# Fitting a minibinder to a Streptomyces zinc-finger protein

A surface that mixes oily and charged groups poses two problems: a binder must cover the nonpolar side chains closely, and it must replace the water it strips from the polar ones. The target here, a putative zinc-finger domain-containing protein from Streptomyces, offered such a surface, mostly helical, to a 92-residue minibinder.

Target sequence: MQCSRVRTALSARLDGEQLPPGVTDGRLDAHLAGCADCRRWSEGAARLQRLIRAARDADGGGERP

Starting binder: PSLEEKVRIIRSIIDLQKELVAKVPSLEEIGNIIVDNEKTLLDRFIERPGKDIPLEKFISAAKLHVSMVRSSGAGYEDIVRRIESLAEELLN

Folding the sequences together gives this model.
Amino acid sequence: MQCSRVRTALSARLDGEQLPPGVTDGRLDAHLAGCADCRRWSEGAARLQRLIRAARDADGGGERP
Amino acid sequence: PSLEEKVRIIRSIIDLQKELVAKVPSLEEIGNIIVDNEKTLLDRFIERPGKDIPLEKFISAAKLHVSMVRSSGAGYEDIVRRIESLAEELLN
Repeated sequence: MQCSRVRTALSARLDGEQLPPGVTDGRLDAHLAGCADCRRWSEGAARLQRLIRAARDADGGGERP
Repeated sequence: PSLEEKVRIIRSIIDLQKELVAKVPSLEEIGNIIVDNEKTLLDRFIERPGKDIPLEKFISAAKLHVSMVRSSGAGYEDIVRRIESLAEELLN
């Protein structure tokens, strides 16, 4: 599976969306085991999501009735 | 904006963010992470044309990047404000 297709699928998985046809969590994890570049990308994407979430929580997360 | 205009605006934003990465070495790592994520997100849309572009995700990532540049004190407000203007145009 091409790295670019792995990254688009990982992006979808991170968002909680349905994976593309023919792509499973197992296939993604197998690719990550063998590809350092895709592991680095995956770690960066997760870090980015956490930073965005933290920024949203700091700005407007205190508005709970 | 039309779908084609949204893609053009997003690519313009990404290009400006690449300029920030080149100009602000202290944020190079996180800037590259942000840019790579946005490029992948756009590729995800292009590969699956039946889905809407996730504009909120692009805007959130771009906003984080410009916020970090501002907090760093590096300046480059001409680039930062252009990114913000394009992000506003993207929404309407």

The binder's second and third helices lay across a nonpolar stretch of the target, including W41, L48, L51 and I52, and a polar one, including T8, S11, D15 and E17. A script chose the substitutions, each trial building on the best design so far, called the parent. All structures and binding effects were computed, and would need confirming by experiment.

## Trial 1: N to I at position 37

The binder's N37, in helix 2, rested against target L48. Isoleucine here, compared with the parent, produced tighter predicted binding. I37 kept that contact and reached target W41 and A45, while binder I53, K57 and A61 gained contacts too. A hydrocarbon side chain probably suited this nonpolar patch better than an amide. The substitution was carried forward.

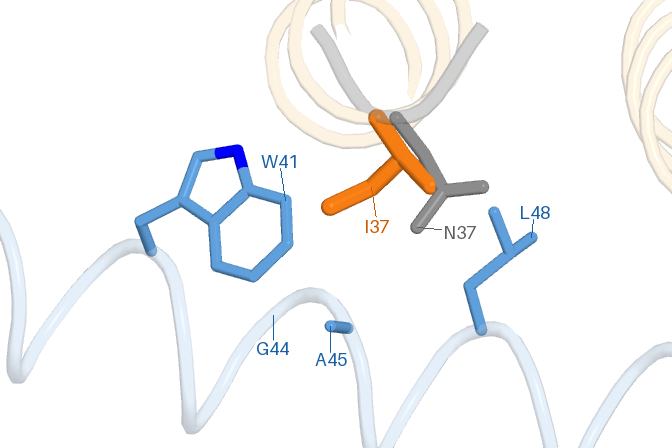
N to I at position 37, with the old side chain gray, the new one orange, and target W41, G44, A45 and L48 blue. Dashes in these pictures mark polar contacts in a single prediction; the text goes by what most predictions agree on, which may be fewer bonds.

## Trial 2: I to L at position 34

I34, in binder helix 2, also touched target L48. The leucine variant seemed, in the prediction, to bind far less strongly than the parent. L34 had no stable contact, and binder I33 left target G44. The two side chains are isomers, so shape probably mattered more than hydrophobicity.

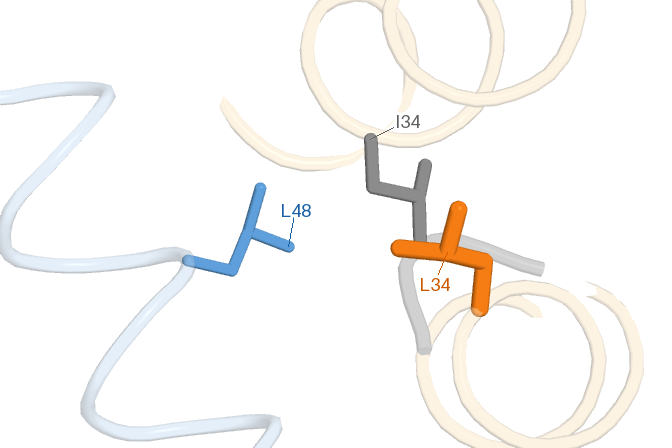
I to L at position 34, beside target L48.

## Trial 3: S to Q at position 60

In binder helix 3, S60 touched target I52 and hydrogen-bonded to target R56. Predicted binding with glutamine held about level. Q60 kept the first contact but lost the hydrogen bond, suggesting that this bond contributed little. The parent was retained.

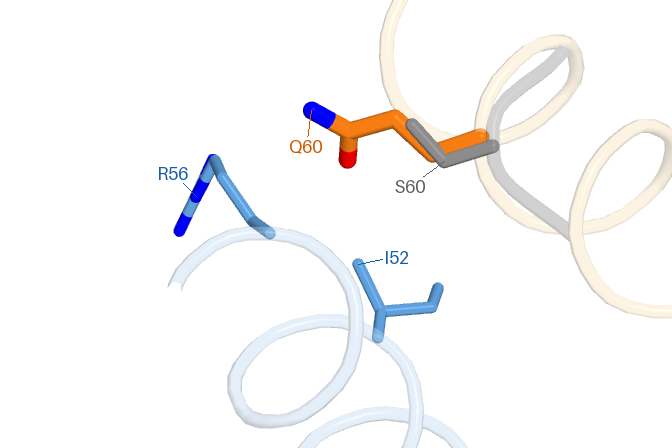
S to Q at position 60, with target I52 and R56.

## Trial 4: I to L at position 37 and L to G at position 41

In binder helix 2, I37 covered target W41, A45 and L48, whereas L41 only grazed target S11. For the double variant, computed affinity declined sharply. L37 retained only target A45, and G41 still grazed target S11. Leucine may have fitted poorly, or glycine may have destabilized the helix; the trial could not separate the two.

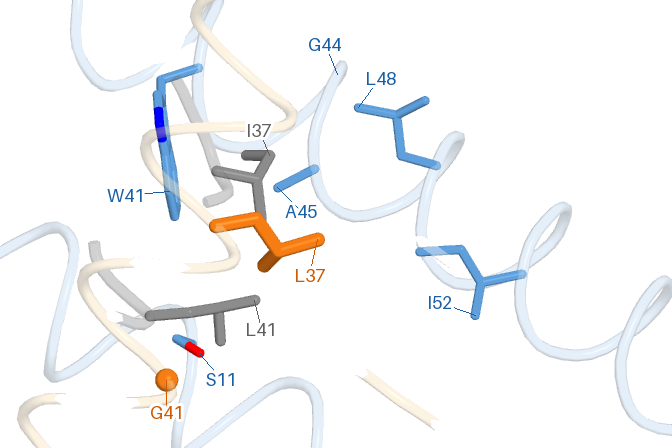
I to L at position 37 and L to G at position 41, with target S11, W41, A45 and L48.

## Trial 5: R to M at position 44 and I to K at position 53

R44, in binder helix 2, lay against target T8, S11 and A12, hydrogen-bonded to the side chain and backbone of S11, and formed salt bridges with D15 and E17. Binder I53, in helix 3, touched target D15. In summary, the pair was a large predicted setback. M44 kept only packing against target T8 and S11. K53 stayed on target D15 and paired with E17, but apparently could not replace the arginine's polar network.

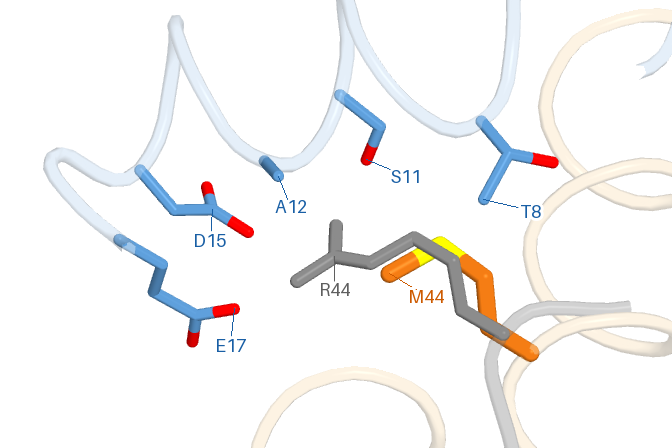
R to M at position 44, with target T8, S11, A12, D15 and E17.

## Trial 6: T to D at position 40

T40, in binder helix 2, sat among target R7, T8 and W41. The modelled effect of aspartate on binding was strongly negative. D40 hydrogen-bonded to target S11 but left R7 and T8, and binder R44 lost its bond to the target S11 backbone. The carboxylate may have disturbed the neighboring arginine and been costly to desolvate.

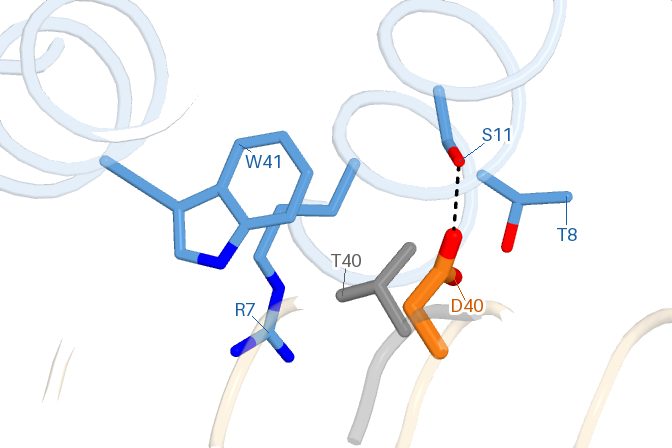
T to D at position 40, with target R7, T8, S11 and W41.

## Trial 7: R to K at position 44

Binder R44 linked target S11, D15 and E17. Lysine in its place produced much looser predicted binding than the parent. No reliable bound structure emerged, so contacts could not be assigned. Charge alone seemed insufficient, perhaps because lysine's amine cannot span several partners as arginine's broad guanidinium group can.

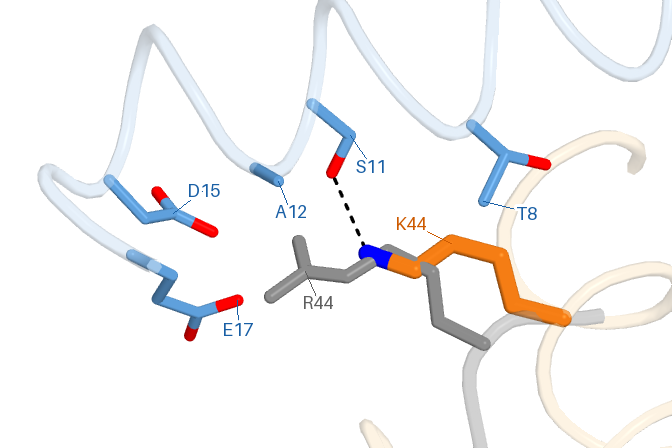
R to K at position 44, with target T8, S11, A12, D15 and E17.

## Trial 8: A to V at position 61

A61, in binder helix 3, touched target L48. The valine variant appeared in the model to bind much less strongly than the parent. V61 met target I52 instead, binder I53 left target D15, and binder D36 gained a salt bridge with target R7. The branched side chain may have crowded a closely packed spot.

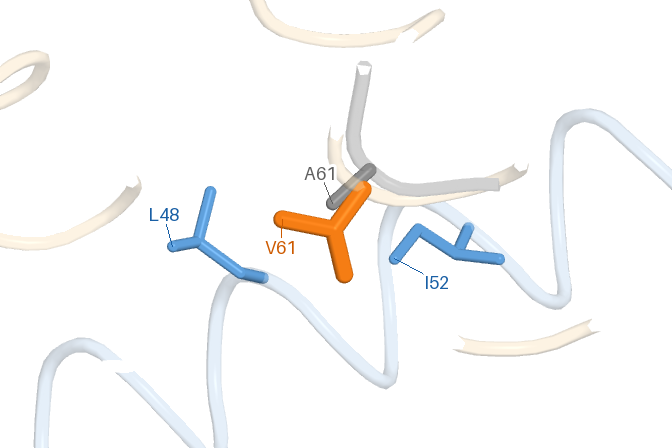
A to V at position 61, with target L48 and I52.

## Trial 9: I to L at position 33 and R to Q at position 44

In binder helix 2, I33 lay over target G44, while R44 engaged the target's polar patch. Predicted binding with both substitutions worsened greatly. L33 added target R47. Q44 touched target T8 and hydrogen-bonded to the R7 backbone, but made no salt bridges. Their loss was a plausible cause, although neither substitution was tested alone.

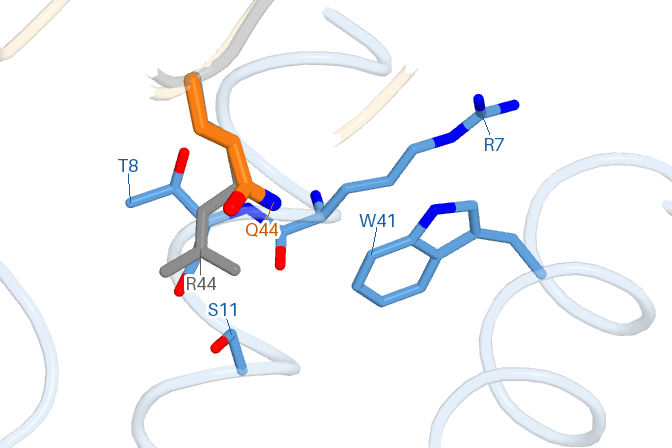
R to Q at position 44, with the old binder laid onto the new pose beside target R7, T8, S11 and W41.

## Trial 10: I to W at position 34

Binder I34 leaned on target L48. For the tryptophan variant, expected affinity declined. W34 kept that contact and added target L51, so the contacts did not explain the result. The large ring may have fitted awkwardly.

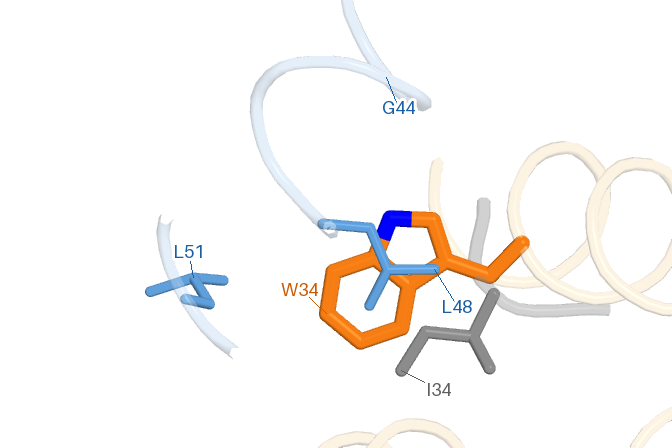
I to W at position 34, with target G44, L48 and L51.

## Trial 11: L to M at position 64

L64, in binder helix 3, met target L51. Methionine amounted to a predicted setback. M64 reached target L48, L51 and I52, while binder A61 lost target L48. Ordering the flexible chain perhaps cost more than its wider reach returned.

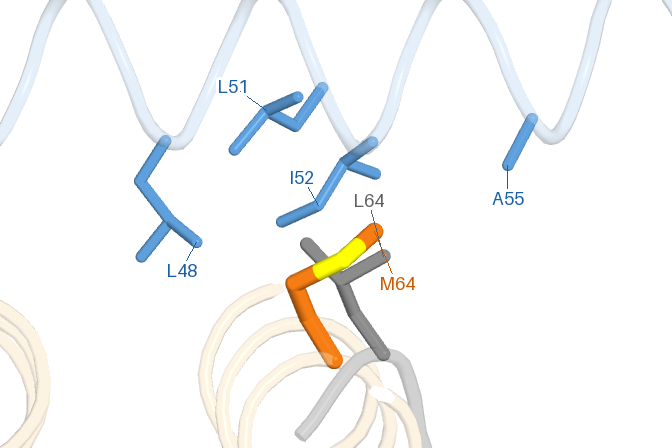
L to M at position 64, with target L48, L51, I52 and A55.

## Trial 12: S to Y at position 60

Binder S60 contacted target I52 and R56. The computed effect of tyrosine on binding was negative. Y60 lay against target I52 and A55, and the binder shifted, pulling its I34 and I37 off target L48. Since flexible glutamine had been tolerated, the rigid ring was probably too bulky.

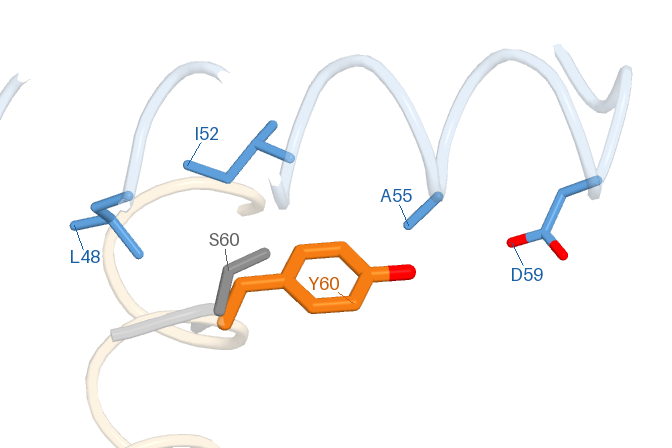
S to Y at position 60, with the old binder laid onto the new pose beside target L48, I52, A55 and D59.

## Trial 13: F to V at position 45 and I to Y at position 53

Binder F45, in helix 2, had no lasting target contact, and I53 touched target D15. Together, valine and tyrosine produced tighter predicted binding than the parent. V45 likewise had no stable contact, and Y53 stayed on target D15. Elsewhere, binder T40 and D43 gained hydrogen bonds to target S11 and T8, respectively. Helix 2 may have settled more favorably, but neither substitution could be credited alone. Both were carried forward.

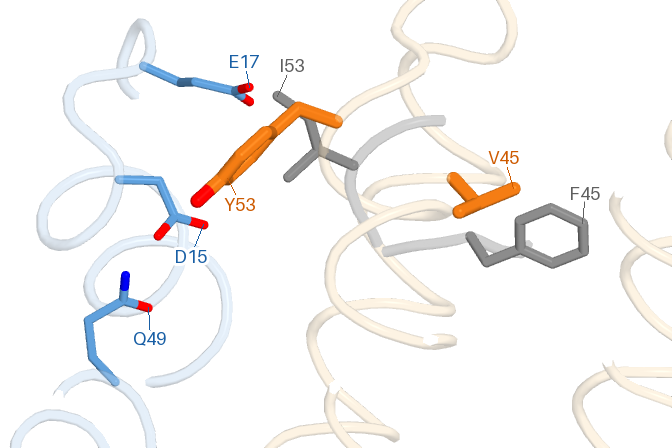
F to V at position 45 and I to Y at position 53, with target D15, E17 and Q49.

## Trial 14: I to F at position 34 and P to K at position 54

Binder I34 touched target L48, and P54, in binder helix 3, brushed target E17. This variant seemed, as modelled, to bind far less strongly than the parent. F34 kept target L48 and K54 formed a salt bridge with target E17, but the hydrogen bonds from binder T40 and D43 vanished. Either aromatic bulk or the loss of proline's rigidity could have altered the fit.

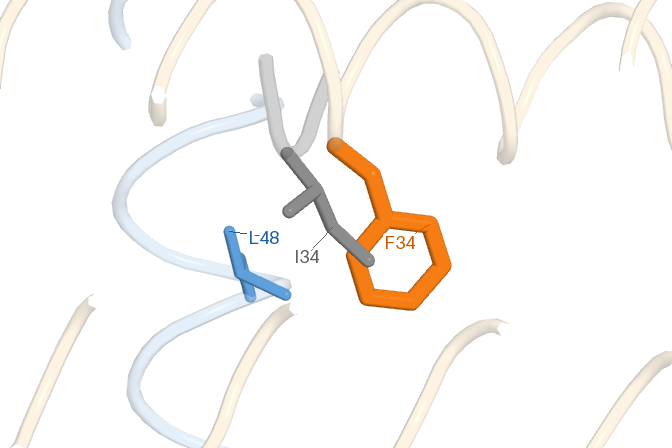
I to F at position 34, beside target L48.

## Trial 15: K to R at position 23

K23, in binder helix 1, made no persistent contact with the target. Predicted binding with arginine worsened. R23 made none either, leaving the result unexplained by contacts.

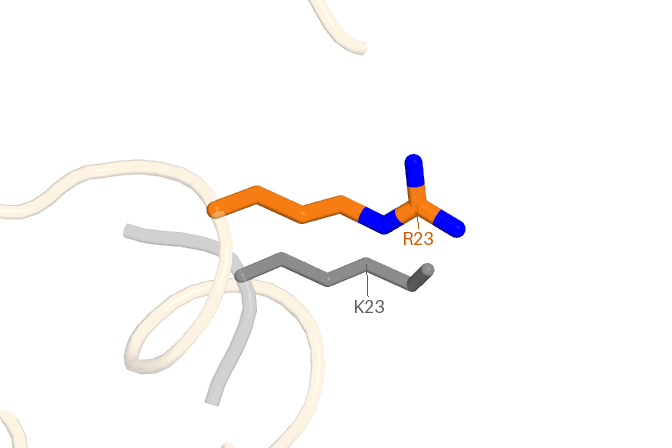
K to R at position 23, with no target residue near enough to draw.

## Trial 16: D to P at position 52

D52, in binder helix 3, also lacked a regular target partner. For the proline variant, computed affinity declined. P52 found no partner, and binder T40 and D43 lost their hydrogen bonds, although I30 and A61 gained packing. Proline's backbone constraint may have acted indirectly.

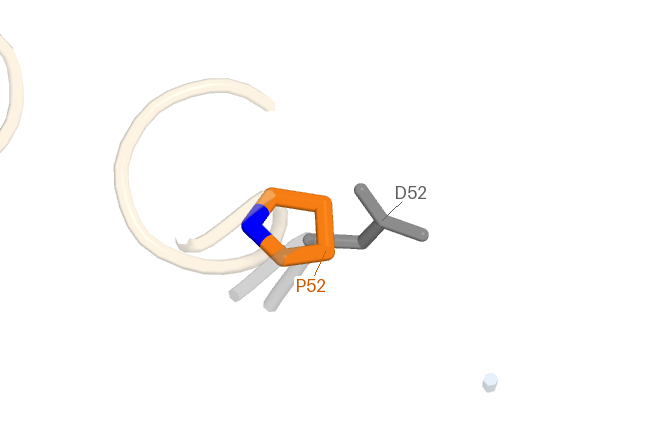
D to P at position 52, with no target residue near enough to draw.

## Trial 17: I to T at position 34 and R to M at position 44

Binder I34 met target L48, and binder R44 spanned the polar patch. In summary, the pair was a large predicted setback. T34 scarcely reached target L48, M44 touched only target T8, and the hydrogen bonds from binder T40 and D43 disappeared. Both patches probably suffered, in unknown proportions.

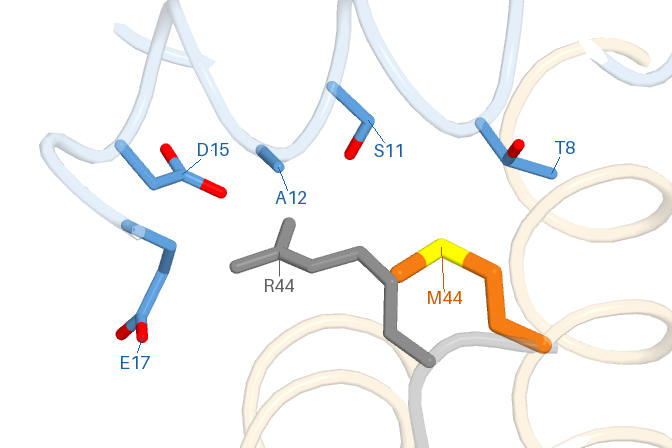
R to M at position 44, with target T8, S11, A12, D15 and E17.

## The resulting design

The best design came from trial 13 and combined N to I at position 37, F to V at position 45 and I to Y at position 53. It was predicted to bind far better than the starting binder, with a confidently modelled interface.

Final binder: PSLEEKVRIIRSIIDLQKELVAKVPSLEEIGNIIVDIEKTLLDRVIERPGKDYPLEKFISAAKLHVSMVRSSGAGYEDIVRRIESLAEELLN

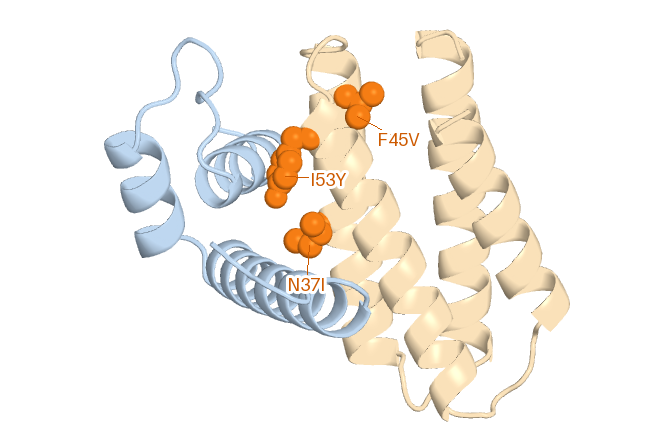
The final complex, with the target pale blue, the binder pale orange, and side chains that differ from the start as orange spheres.

## What this target wanted from a binder

On the nonpolar patch, the predictions favored aliphatic binder residues of particular shapes: I37 against target W41, A45 and L48, I34 against target L48, and L64 against target L51. They preferred alanine to valine at binder position 61 and accepted serine or glutamine at 60.

On the polar patch, they favored binder R44, which joined target S11, D15 and E17; every variant lacking it fared far worse. Binder T40 and D43 supplied neighboring hydrogen bonds, K57 paired with target D15, and Y53, favored together with V45, rested against that same aspartate.

The predictions argued against leucine or tryptophan at binder position 34, aspartate at 40, tyrosine at 60 and methionine at 64, and even against arginine at 23 and proline at 52, outside the interface. Overall, they favored keeping both patches engaged over adding bulk to reach more target residues.